The binder had to solve a problem of mixed chemistry: a site where nonpolar side chains and exposed backbone, both awkward for water to accommodate or replace, lay among acidic and basic residues. The target was a bacterial iron transporter, possibly just one domain of it, and the binder was a helical miniprotein of 70 residues.

Target sequence: MKLSELKKGQSARIVAMPSSGGLRKRLAEMGMLVGEVVRVEGVAPLGDPVELLVRRYRLTLRKSEIGNITVEEVQ

Starting binder: SYDVEELEELAEALANALASGASKEAIFEISFRLQKKMLELENDDSEEAKRLKEEGDRLVDEVQEKFANQ

This is the structural model for those sequences.
Amino acid sequence: MKLSELKKGQSARIVAMPSSGGLRKRLAEMGMLVGEVVRVEGVAPLGDPVELLVRRYRLTLRKSEIGNITVEEVQ
Amino acid sequence: SYDVEELEELAEALANALASGASKEAIFEISFRLQKKMLELENDDSEEAKRLKEEGDRLVDEVQEKFANQ
């Protein structure tokens, strides 16, 4: 499933990142790496942006930034 | 340097884990550590670091291919 499909309170493991480019690098620098577990902490009323918890850090990302991230739900 | 040695050790560990059929959790944990080390060495332009970062990228792609279809 895609990371953008998660609801508030769901946790998932990243299994695939975008193939390459500046977006992949920027996300990786924020801790969005293959194998990492993320939790959706908030979703704005229109479904964008999304607040994620990555380890102990909160990240606010748009669906255009996370739309190509494949995850598997955990818990 | 110690950082480049650690990068090499992580790449070798991931390659071995993939070849031996280690647990999904082990493969993901090694993959995470490898990617973090590659980021720490992002600006290391030595030939050894560049080679290892390229190998690390290939190994992470293999992890993605292995698990993206589950």

Every structure and effect described here came from comparing computational predictions, and none was measured. Each mutant carried two substitutions in the binder and was judged against the incumbent, the best design up to that point.

The first mutant combined p.Leu39Ile and p.Asp61Arg. Leu39, in the binder's second helix, lay against target Ala28 and Leu33, while Asp61, in the third, formed a salt bridge with target Arg24. Predicted binding was reduced, and no reliable complex emerged. Facing one arginine with another could have been repulsive, although isoleucine's branching might also have fitted poorly.

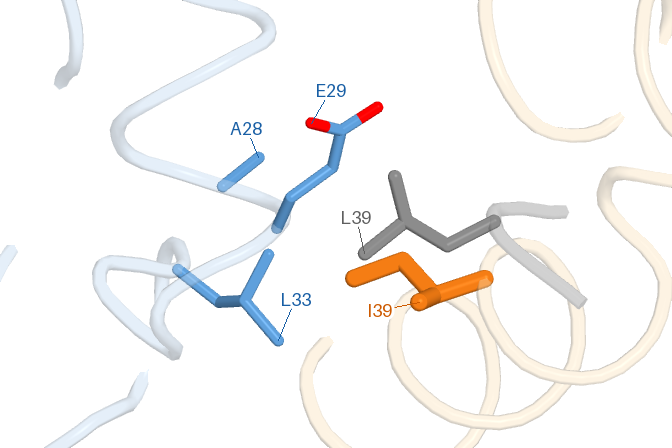
p.Leu39Ile beside target Ala28, Glu29 and Leu33, with the old side chain gray, the new one orange and target residues blue. Here and below, any dashes link polar atoms that lie close in one sampled model; the text follows the consensus of the predictions, so the two can differ.

Next came p.Phe28Gln with p.Gln64Ser. The Phe28 ring, on the second helix, rested on target Arg13, Val15, Val34 and Gly35. Gln64, on the third, touched target Ala16 and Val34 and hydrogen-bonded to the Met17 backbone. The modelled interaction got weaker, with no dependable placement. Glutamine offered less nonpolar surface than the ring, and serine was probably too short to reach that backbone.

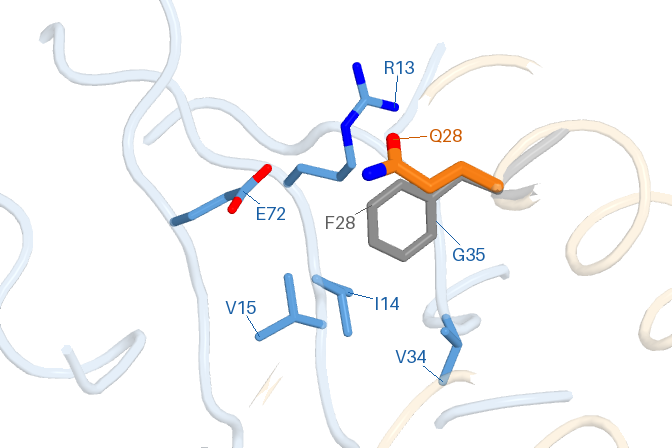
p.Phe28Gln, overlaid on the earlier pose, near target Arg13, Val15, Val34 and Gly35.

In p.Leu39Gln with p.Ala68Ile, the leucine changed alongside an alanine that only grazed target Val15, Ala16 and Thr70. The pair was predicted to be deleterious, and the binder's position became uncertain. A polar amide may have suited target Leu33 poorly, or isoleucine may have crowded the edge.

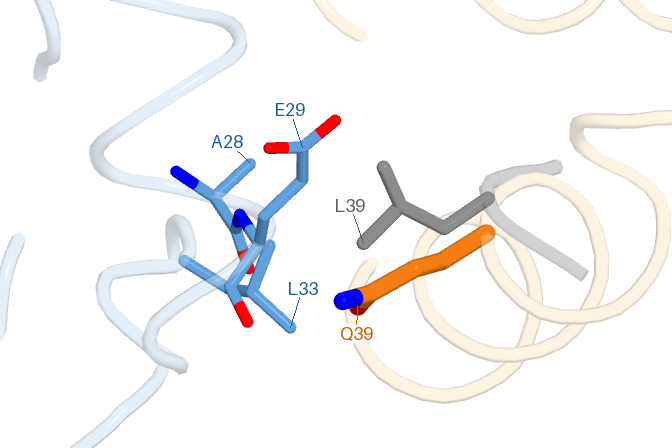
p.Leu39Gln beside target Ala28, Glu29 and Leu33.

Another mutant joined p.Gln35Phe to p.Val63Tyr. Gln35 leaned on target Leu33 and Val34 and hydrogen-bonded to the latter's backbone; Val63 just brushed that valine. Predicted binding was reduced, without a trustworthy pose. Phenylalanine could not supply the hydrogen bond, and both rings added bulk.

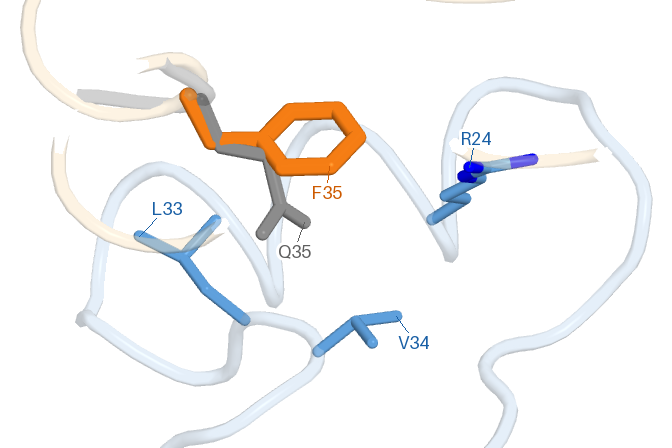
p.Gln35Phe, overlaid on the earlier pose, near target Arg24, Leu33 and Val34.

The substitution p.Leu39Tyr, again at the contact with target Ala28 and Leu33, accompanied p.Phe67Glu, at a ring that skimmed target Val15. The modelled interaction weakened and the docking was unresolved. Leucine's shape may have fitted better than any of its three replacements, but each had a companion that could have been responsible.

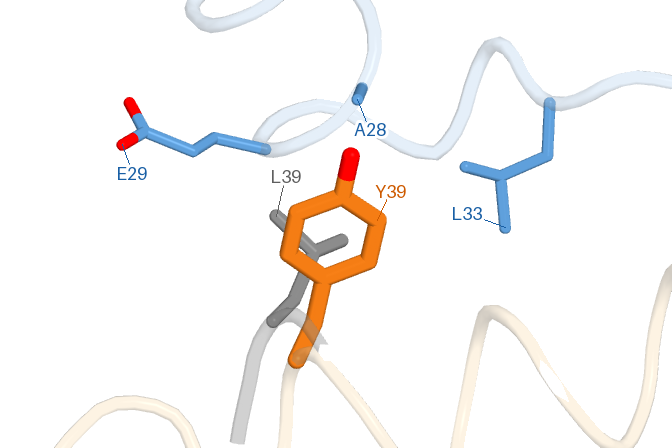
p.Leu39Tyr beside target Ala28, Glu29 and Leu33.

With p.Phe28Tyr and p.Ala68Asn, the ring and the peripheral alanine, both near target Val15, became more polar. This was predicted to be deleterious, and no convincing arrangement was found. Burying a hydroxyl or amide without a partner could have explained the loss.

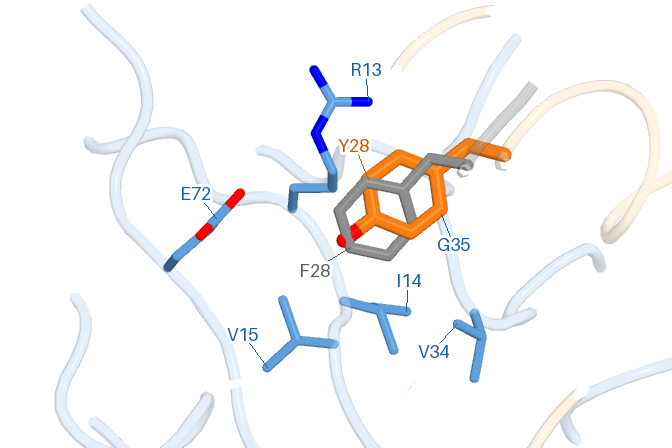
p.Phe28Tyr near target Arg13, Val15, Val34 and Gly35.

The pair p.Lys24His and p.Asp61Val altered the residues that formed salt bridges with target Glu72 and Arg24, respectively. Predicted binding was reduced, leaving the pose in doubt. Neither valine nor a mostly neutral histidine was likely to preserve those attractions.

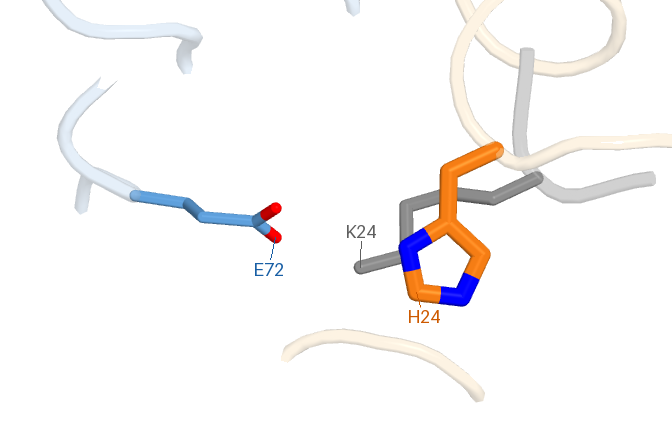
p.Lys24His beside target Glu72.

Then p.Glu42Asp was combined with p.Gln64Glu. Glu42, in a binder loop, sat near the like charge of target Glu29, and Gln64 held the target Met17 backbone. Predicted binding was improved, and this mutant became the incumbent. Asp42 remained near target Glu29 but gained a salt bridge with target Lys25. Glu64 kept glutamine's packing and hydrogen bond while adding a salt bridge with target Arg24. Either new charge pair, or both, could have helped.

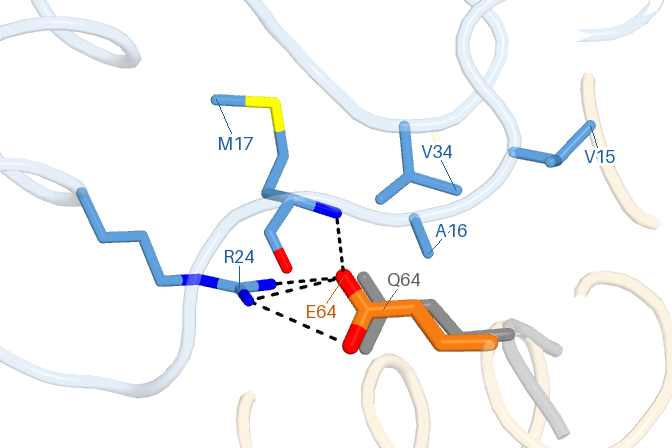
p.Gln64Glu among target Ala16, Met17, Arg24 and Val34.

On that background, p.Gln35Met and p.Glu64Asn replaced the side chains bonded to the backbone of target Val34 and Met17. The modelled interaction got much weaker, with no reliable pose. Methionine lacked the amide, while asparagine was shorter than glutamate and uncharged, so both anchors were probably compromised.

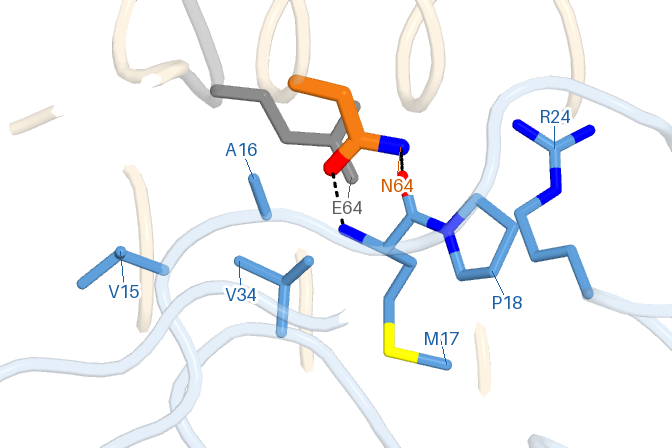
p.Glu64Asn among target Ala16, Met17, Arg24 and Val34.

The next mutant carried p.Tyr2Arg and p.Phe32Val. Tyr2, in the first helix, made no lasting target contact; Phe32, in the second, lay on target Leu33 and Arg55. The combination was predicted to be strongly beneficial, and both substitutions were kept. Arg2 stayed clear of the target, whereas Val32 settled against target Gly35 and Glu36. Binder Ser31 gained a hydrogen bond to the target Val34 backbone, and binder Lys36 met target Leu33, though near the like charge of Arg55. Phe28 lost its contact with target Val34. The smaller side chain plausibly let the helix seat more closely, but its effect was not isolated.

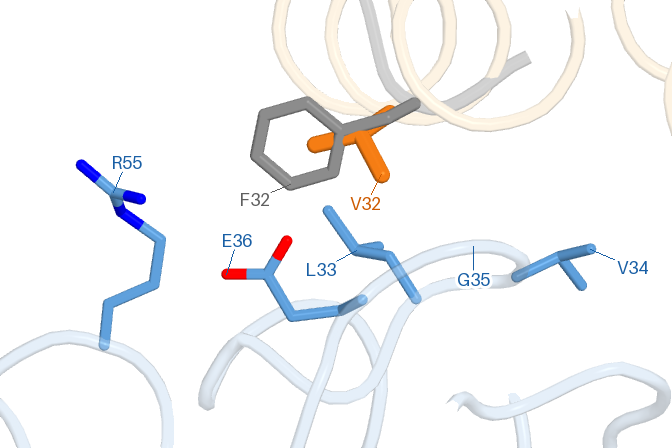
p.Phe32Val near target Leu33, Gly35, Glu36 and Arg55.

In p.Phe28Ile with p.Gln35Phe, the ring covering target Arg13, Val15 and Gly35 changed together with the amide bonded to target Val34. Predicted binding was sharply reduced, and no credible complex formed. Hydrophobicity alone apparently could not stand in for a flat ring and a hydrogen bond together.

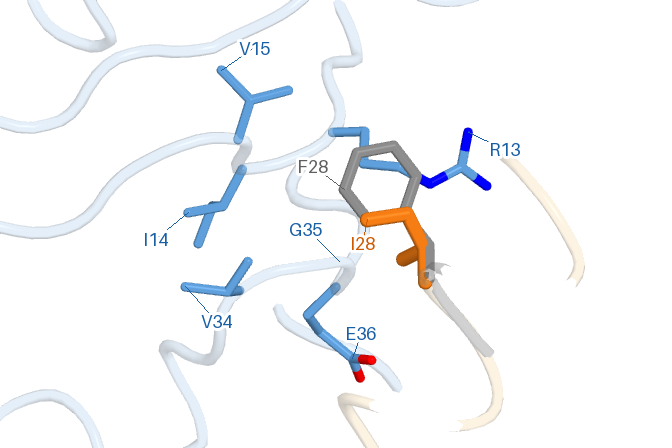
p.Phe28Ile, overlaid on the earlier pose, near target Arg13, Val15 and Gly35.

That same ring was changed by p.Phe28Gln, now alongside p.Val32Tyr at the contact with target Gly35 and Glu36. The modelled interaction became far weaker and the pose indeterminate. Restoring aromatic bulk at 32 may have obstructed the close approach, while glutamine gave up the ring's packing.

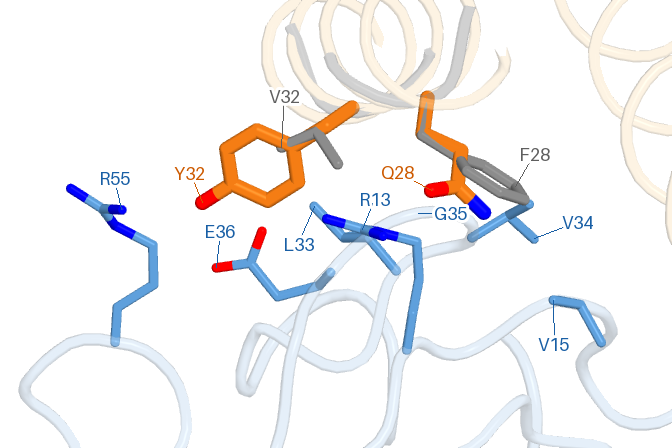
p.Val32Tyr and p.Phe28Gln, overlaid on the earlier pose, near target Arg13, Val15, Gly35 and Glu36.

The substitutions p.Glu25Thr and p.Lys36Arg both fell in the second helix. Binder Glu25 had no steady partner, and Lys36 touched target Leu33 near Arg55. The pair was predicted to be beneficial and was carried forward. Thr25 made no steady contact either, but Arg36 formed a salt bridge with target Glu36 and packed against target Arg55 despite their shared charge. Arginine's longer reach and flat guanidinium group offered the likelier explanation.

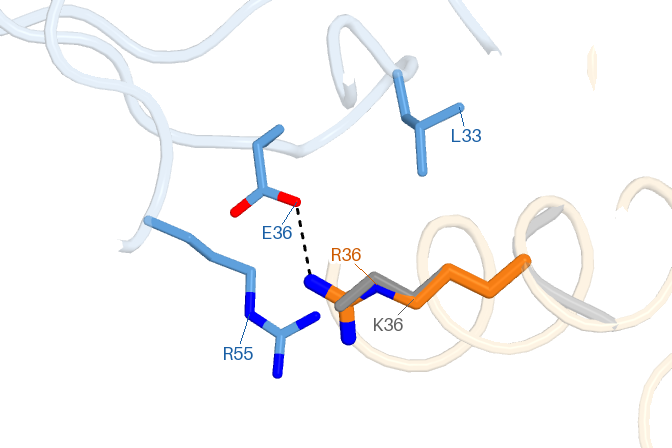
p.Lys36Arg beside target Leu33, Glu36 and Arg55.

Next, p.Lys24Glu reversed the charge paired with target Glu72, and p.Val32His replaced the valine against target Gly35 and Glu36. Predicted binding was greatly reduced. Glu24 now faced a like charge. His32 touched target Leu33 and hydrogen-bonded to target Glu36, but binder Ser31 lost its backbone bond and Arg36 lost both its salt bridge and its packing. The new hydrogen bond seemed poor compensation for repulsion and disturbed neighbors.

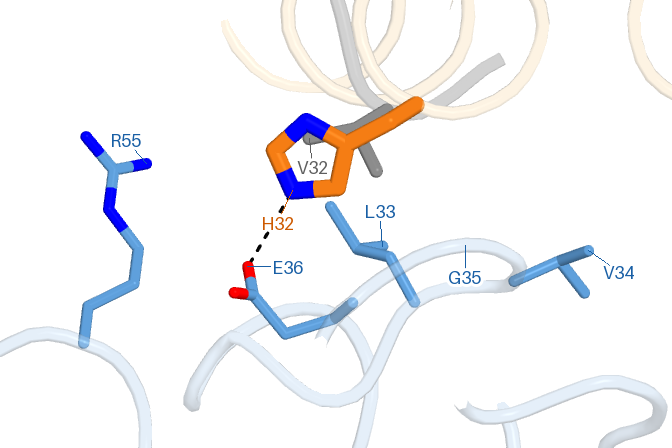
p.Val32His near target Leu33, Gly35, Glu36 and Arg55.

With p.Gln35Leu and p.Glu64Val, the partners of the target Val34 and Met17 backbone became nonpolar. This was predicted to be severely deleterious, and the binder had no well-defined placement. Neither side chain could satisfy a backbone group, and valine could not pair with target Arg24.

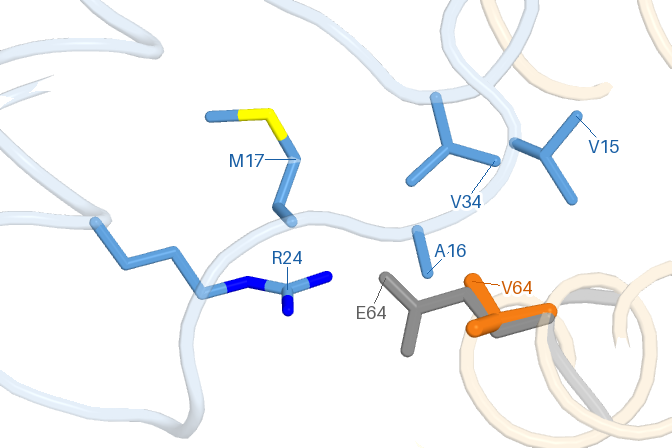
p.Glu64Val, overlaid on the earlier pose, near target Ala16, Met17, Arg24 and Val34.

The pair p.Glu40Ile and p.Glu47Pro changed glutamates in the second and third helices, neither with a persistent target contact. Predicted binding was essentially unchanged, and the incumbent stayed. The replacements made no steady contacts either, which probably explained their neutrality.

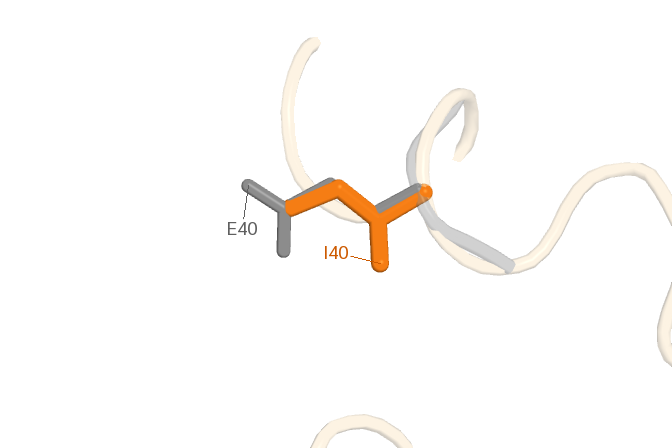
p.Glu40Ile, with no target residue close enough to be drawn.

In p.Asp42Gln with p.Glu64Asp, the partner of target Lys25 was neutralized and that of target Arg24 and Met17 was shortened. The modelled interaction got much weaker. Gln42 merely grazed target Glu29. Asp64 still touched target Ala16 and paired with Arg24, which binder Asp61 now also reached, but it lost the Met17 hydrogen bond and Val34 contact. Binder Val32 and Gln35 also lost packing on target Glu36 and Val34, respectively. Charge without reach appeared insufficient at 64, although losing the Lys25 salt bridge could have contributed.

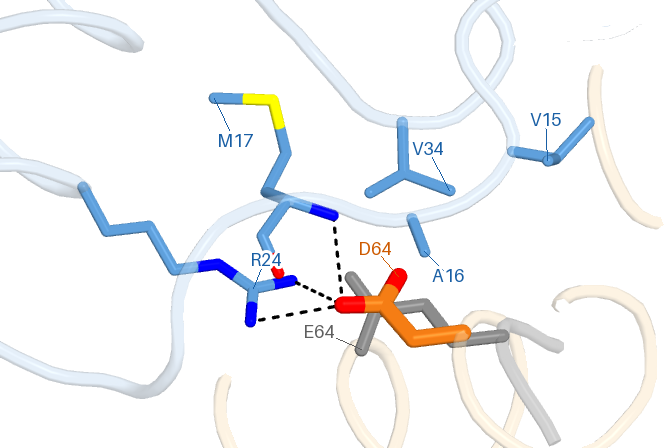
p.Glu64Asp among target Ala16, Met17, Arg24 and Val34.

The best design therefore carried p.Tyr2Arg, p.Glu25Thr, p.Phe32Val, p.Lys36Arg, p.Glu42Asp and p.Gln64Glu. Its predicted binding was greatly improved over the start, with a confidently modelled interface.

Final binder: SRDVEELEELAEALANALASGASKTAIFEISVRLQRKMLELDNDDSEEAKRLKEEGDRLVDEVEEKFANQ

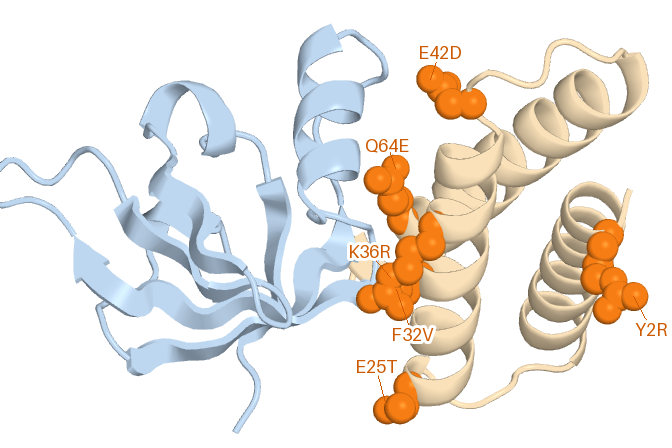
The final complex, with the target pale blue, the binder pale orange and side chains differing from the start as orange spheres.

The predictions favored a binder that combined close packing with hydrogen bonds to the target's backbone. Packing came from an unadorned ring at Phe28 over target Arg13, Val15 and Gly35, a compact Val32 against target Gly35 and Glu36, Leu39 on target Ala28 and Glu29, and Val60 on target Val34. Binder Ser31 and Gln35 bonded to the target Val34 backbone, while Glu64 had the length and charge to engage both target Met17 and Arg24. Around them, binder Lys24, Arg36 and Asp42 complemented target Glu72, Glu36 and Lys25.

Because substitutions came in pairs, these individual preferences remained inferences. With that caution, the predictions argued against replacing Phe28 or Leu39, putting a bulky ring at 32, making 35 or 64 nonpolar, shortening 64, or removing or reversing the charges that formed salt bridges.